# Reshaping a nanobody against an archaeal oxidase-like domain

The surface this nanobody covers runs across several β-strands and onto the neighboring helices and loops, with a mix of charged, aliphatic and aromatic side chains. It belongs to a pyridoxamine 5'-phosphate oxidase N-terminal domain-containing protein from a Candidatus Bathyarchaeota archaeon.

Target sequence, possibly a single domain of the protein: MNHKSVELQEIWKYLDGEPHVFLATVDVDQPRVRPVTLIHLKEKLYVTAGSNDAKVKQIKQNSKTEFCLLLEKDERKGTVRAECIAQIVEDKDVKADVFNNISFAKEFWKSPDDPNYTVIKLKPISFEYMKPETIEAVKIEV

Starting nanobody: EVQLVESGGGVVQPGGSLRLSCVASRIIFSFDQMAWYRQTPGNQRDWLATIIVGGWTWYADSVKGRFTVSRDNAKNTVYLQMNSLRPEDTALYYCRDEENEYWGQGTLVTVSS

All structures and binding effects here come from a model, and none is an experimental measurement. Residues are numbered sequentially along each chain, without an antibody numbering scheme. Each step makes one substitution in the working design, meaning the best nanobody so far.

## 1. What does E to P at position 99 do?

Prediction: The calculation strongly disfavors it. In the binder's CDR3 loop, E99 forms salt bridges with target R34 and K55 and hydrogen bonds to the backbone of target A54 and K55. Proline has no carboxylate to supply these interactions, and the model finds no reliable placement for the variant.

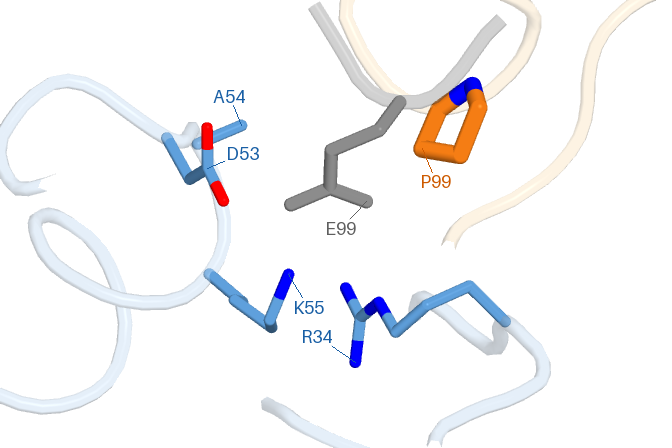
E to P at position 99, with the old side chain in gray, the new one in orange, and target R34, D53, A54 and K55 in blue. Throughout, dashed lines are the polar contacts of just the one model drawn; the text goes by what most predictions agree on, which may be fewer bonds.

## 2. How does N to H at position 100 fare?

Prediction: The variant is much less likely to bind, by the model. Binder N100, also in CDR3, hydrogen bonds to target D53 and the backbone of target A54. With histidine, the binding mode becomes uncertain, perhaps because a ring fits less well than the compact amide.

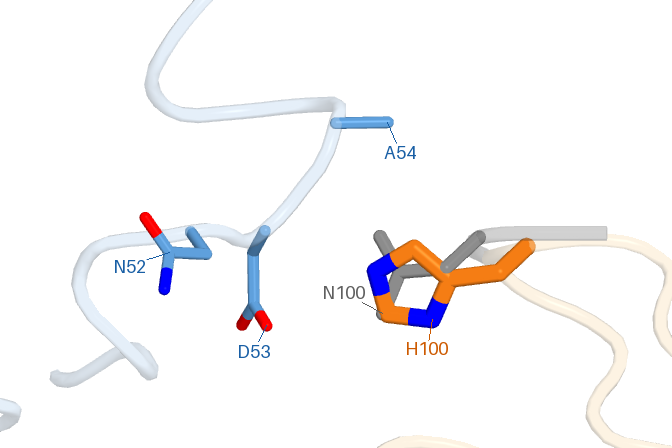
N to H at position 100, beside target N52, D53 and A54.

## 3. What follows from D to N at position 32?

Prediction: The substitution is predicted to destabilize the complex. In CDR1, binder D32 rests against target R34 and pairs with target K55, though it also lies near the like-charged target D53. Neutral asparagine only grazes these residues, suggesting that the salt bridge is worth more than relief from repulsion.

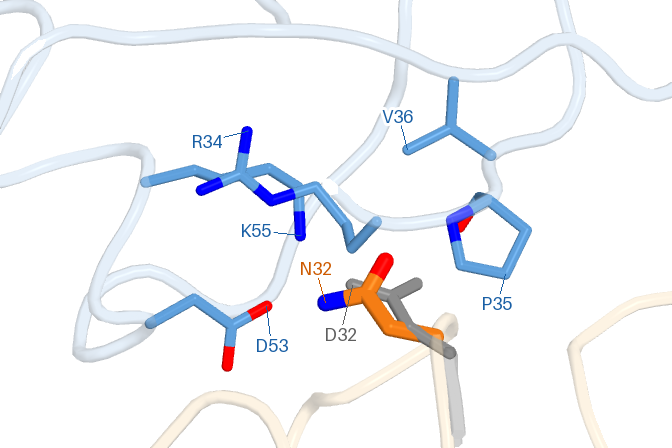
D to N at position 32, with target R34, P35, V36, D53 and K55.

## 4. What about I to Y at position 52?

Prediction: The calculation disfavors it. Tyrosine leans on target P35 just as this CDR2 isoleucine does, but binder V53 loses its packing against target H20, and binder E99 its packing against target R34. The larger ring may disturb the surrounding fit.

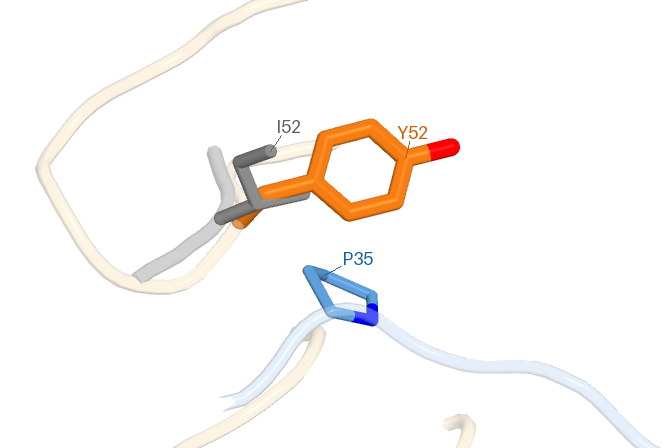
I to Y at position 52, next to target P35.

## 5. What happens with E to K at position 99?

Prediction: Binding becomes far less likely, by the model. Lysine puts a positive charge where glutamate pairs with the positive target residues R34 and K55. Repulsion plausibly explains why no convincing complex emerges.

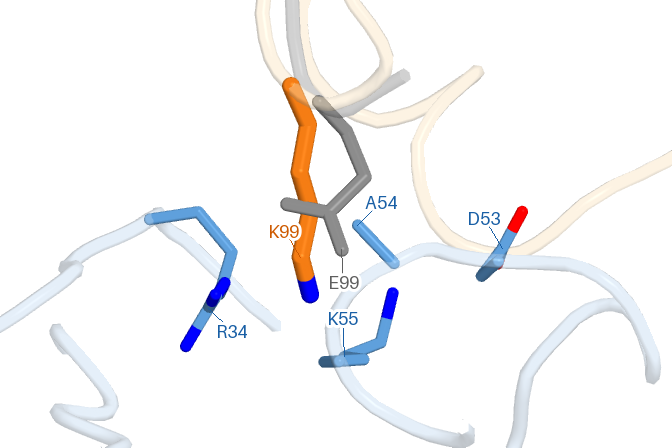
E to K at position 99, overlaid on the working design's pose, with target R34, D53, A54 and K55.

## 6. How does D to L at position 32 turn out?

Prediction: It is heavily disfavored by the calculation. Leucine cannot keep the salt bridge to target K55, and the nanobody has no dependable pose. It fares worse than asparagine, possibly because it also brings a nonpolar group among charged neighbors.

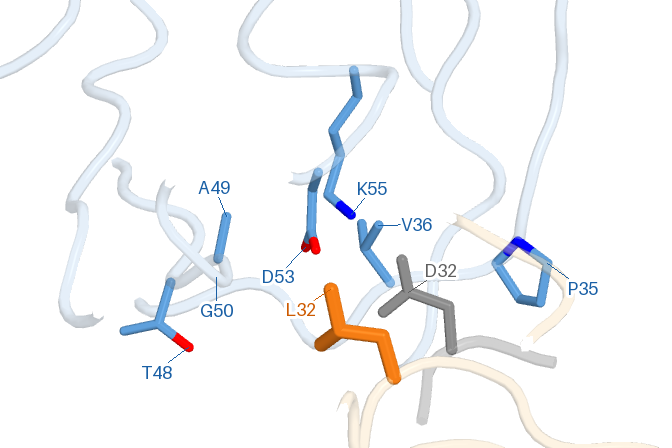
D to L at position 32, among target residues including P35, V36, D53 and K55.

## 7. What does S to I at position 30 do?

Prediction: It is predicted to stabilize the complex and joins the working design. This CDR1 serine brushes target D53 and K55, whereas isoleucine lightly touches target F108. The bigger change is next door, where binder F29 now packs against target A49, F108 and W109. That hydrophobic contact seems to outweigh the packing that binder D32 and E99 lose against target R34.

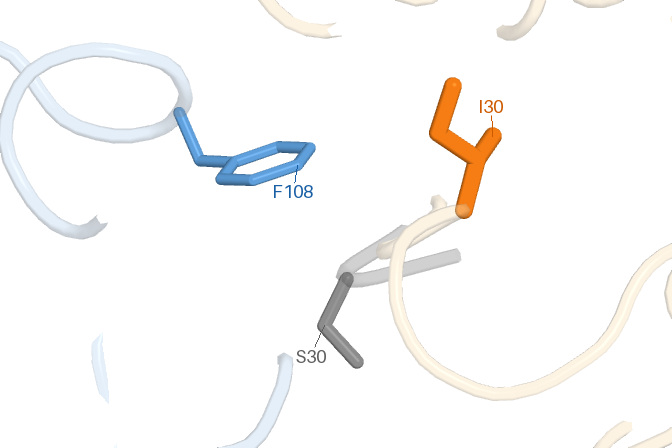
S to I at position 30 near target F108, with the old binder overlaid on the new pose.

## 8. What about G to S at position 54?

Prediction: The calculation strongly disfavors it. Serine presses against target H20, which the CDR2 glycine only skims, so the contacts do not explain the result. The loop may need a backbone shape that glycine adopts more easily.

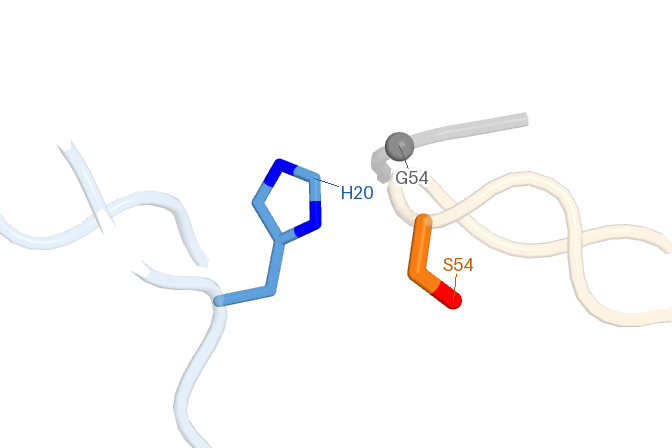
G to S at position 54, beside target H20.

## 9. How does V to I at position 53 fare?

Prediction: It is predicted to destabilize the complex greatly. In CDR2, binder V53 nestles against target H20, P35 and V36, while isoleucine makes only glancing contact with target H20 and T37. Binder W56 gains packing on target H20, but binder F29 loses it on target A49. Even one extra carbon appears to spoil the fit.

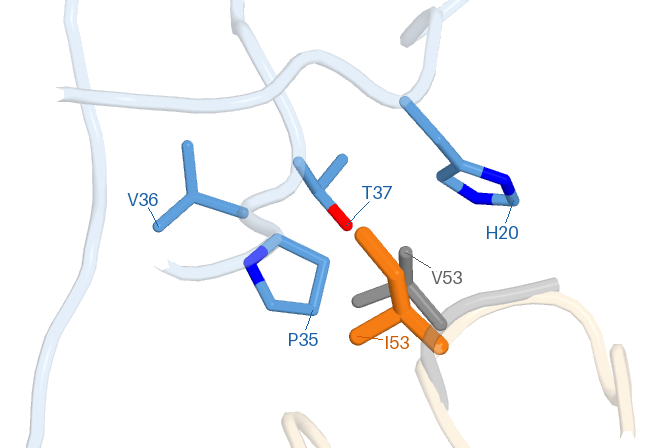
V to I at position 53, with target H20, P35, V36 and T37.

## 10. What follows from R to Q at position 26?

Prediction: By the model, this variant is much less likely to bind. Binder R26, in CDR1, only brushes target F108 and N116, and glutamine holds no lasting contact. Yet the nanobody shifts: its I30 gains packing on target W109, while its F29 loses target A49 and its F31 loses target F104 and F108. Arginine may help position the loop, though its sparse contacts do not show how.

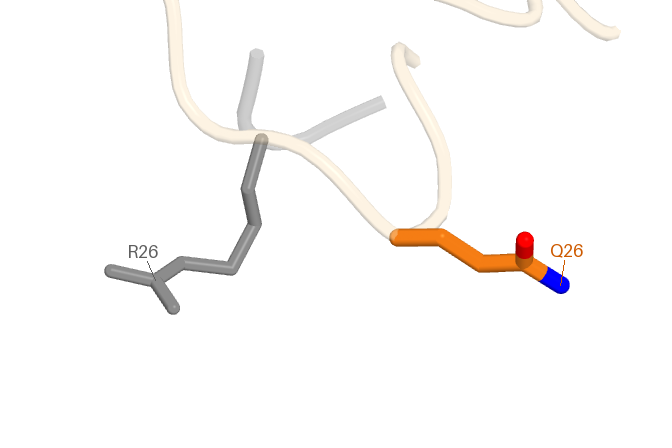
R to Q at position 26, with the old binder overlaid on the new pose and no target residue near enough to draw.

## 11. What happens with E to R at position 99?

Prediction: The calculation disfavors it by a wide margin. Glutamate's salt bridges to target R34 and K55 are unavailable to arginine, and the model cannot settle on a pose. As with lysine, the nearby negative target D53 seems insufficient to accommodate a positive side chain.

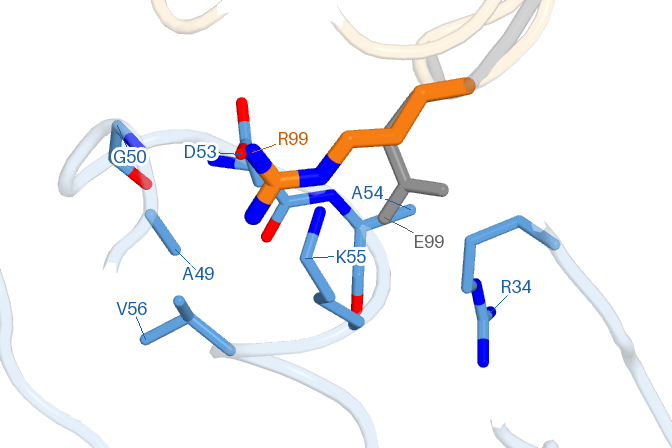
E to R at position 99, overlaid on the working design's pose, with target residues including R34, D53, A54 and K55.

## 12. How does F to Y at position 31 turn out?

Prediction: The calculation favors it, and it is carried forward alongside I30. Both rings at this CDR1 position pack against target F104 and F108, so the contacts leave the gain unexplained. Tyrosine's hydroxyl may suit a partly polar environment while the ring preserves the aromatic packing.

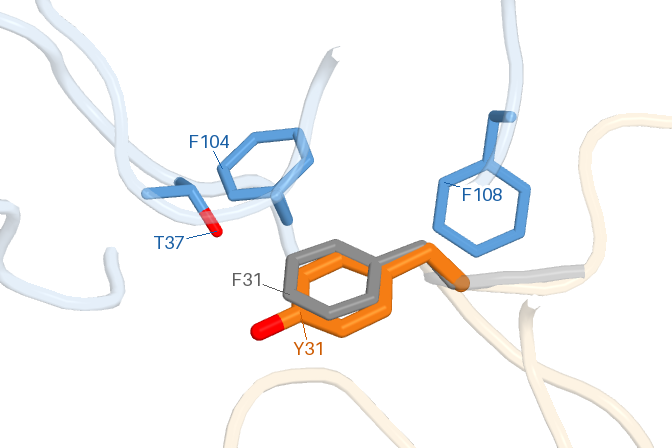
F to Y at position 31, with target T37, F104 and F108.

## 13. What does I to W at position 30 do?

Prediction: It is predicted to destabilize the complex severely. Isoleucine now packs against target F108, and tryptophan reaches target F104 and W109 as well. However, the pose moves, binder F29 loses its packing on target A49 and F108, and binder R26 loses the salt bridge it now makes with target D114. Isoleucine improves on serine here, but tryptophan seems large enough to displace its neighbors.

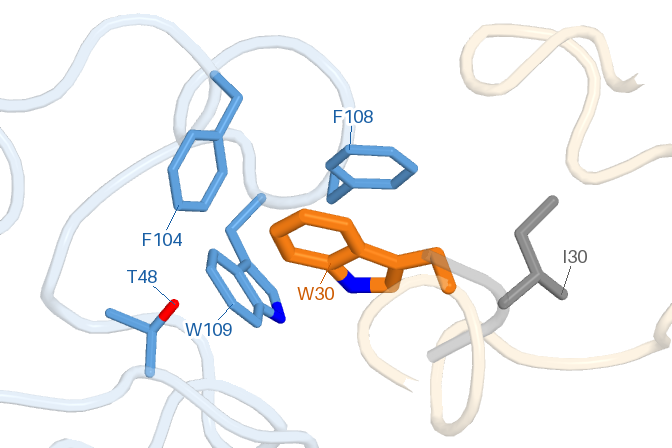
I to W at position 30, with target T48, F104, F108 and W109.

## 14. How does N to H at position 100 fare in the updated working design?

Prediction: It is again strongly disfavored by the calculation. Histidine keeps asparagine's hydrogen bond to the backbone of target A54, adds one to the backbone of target N52, and packs against target D53 and A54. Elsewhere, the salt bridge between binder R26 and target D114 disappears. Fitting the ring may strain the wider interface, although the contacts only partly explain so large a penalty.

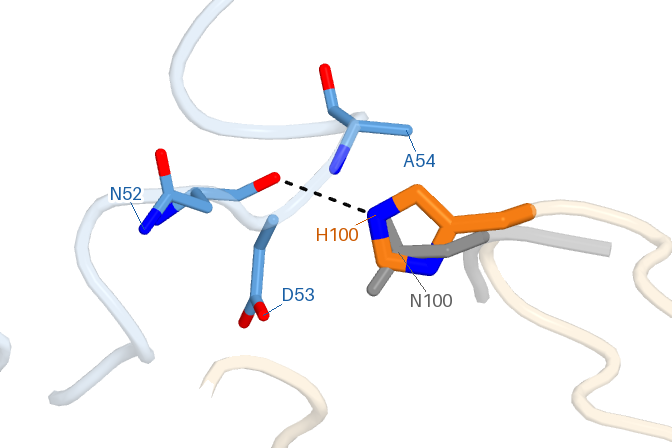
N to H at position 100, shown with target N52, D53 and A54.

## 15. What about Y to R at position 31?

Prediction: The variant is less likely to bind, by the model. Arginine retains the packing on target F104 and F108 and adds a hydrogen bond to target T37, but binder I30 no longer packs against target F108. An aromatic ring probably suits this patch better than a flexible, charged chain.

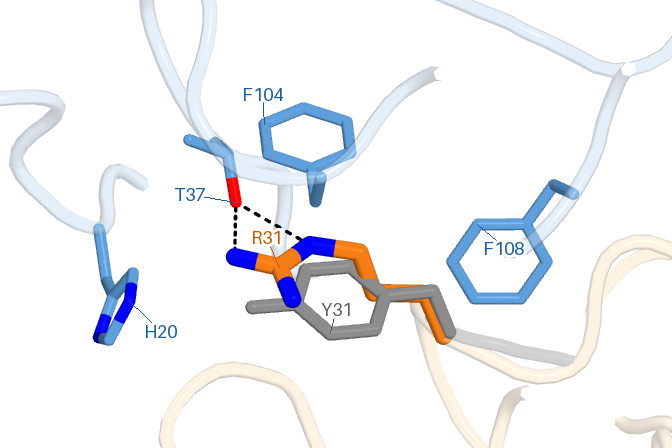
Y to R at position 31, with target H20, T37, F104 and F108.

## 16. What happens with E to D at position 99?

Prediction: It is predicted to destabilize the complex sharply, leaving no well-defined pose. Aspartate keeps the negative charge but is one carbon shorter. Reaching target R34, K55 and the backbone around A54 apparently requires glutamate's length as well as its charge.

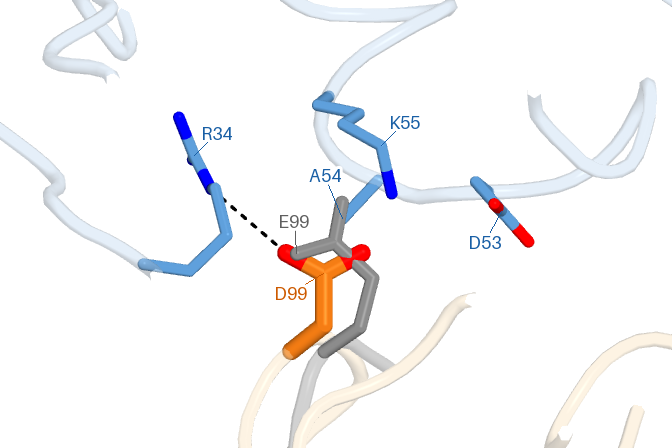
E to D at position 99, with target R34, D53, A54 and K55.

## What this target wants from a binder

The best design combines S to I at position 30 with F to Y at position 31. The calculation strongly favors it over the starting nanobody and models its interface with confidence.

Final nanobody: EVQLVESGGGVVQPGGSLRLSCVASRIIFIYDQMAWYRQTPGNQRDWLATIIVGGWTWYADSVKGRFTVSRDNAKNTVYLQMNSLRPEDTALYYCRDEENEYWGQGTLVTVSS

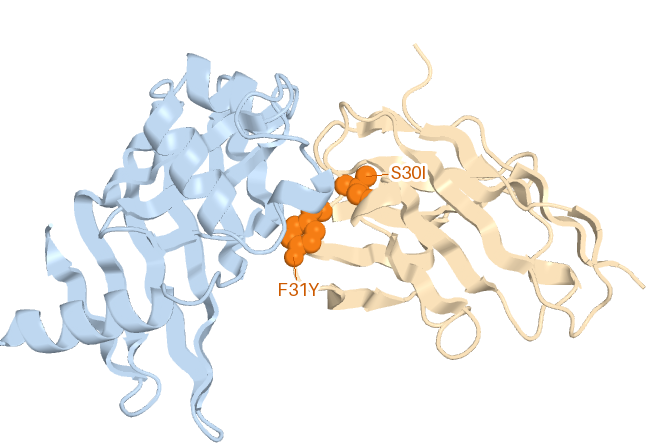
The whole final complex, with the target in pale blue, the binder in pale orange and the side chains that differ from the start as orange spheres.

At the target's charged patch around R34 and K55, the predictions favor precisely placed acids: binder E99, where every replacement tried fares far worse, and binder D32. Beside them, the small amide of binder N100 is preferred to histidine.

At the target's aromatic patch of F104, F108 and W109, they favor a ring at binder position 29, a medium-sized hydrophobic side chain at 30 and tyrosine at 31. Around the rim, binder R26 pairs with target D114, and the binder's framework residue N73, never varied here, hydrogen bonds to target E107.

Along the target strands bearing H20, P35 and V36, they favor keeping CDR2 compact, with binder I52, V53 and G54.

The changes to avoid, by the model, are removing the acids, shortening E99 or reversing its charge, trading R26 for glutamine, putting arginine at position 31, and adding bulk to CDR2 or beyond isoleucine at position 30. A side chain that gains contacts of its own can still lower predicted binding, so check what the rest of the binder loses.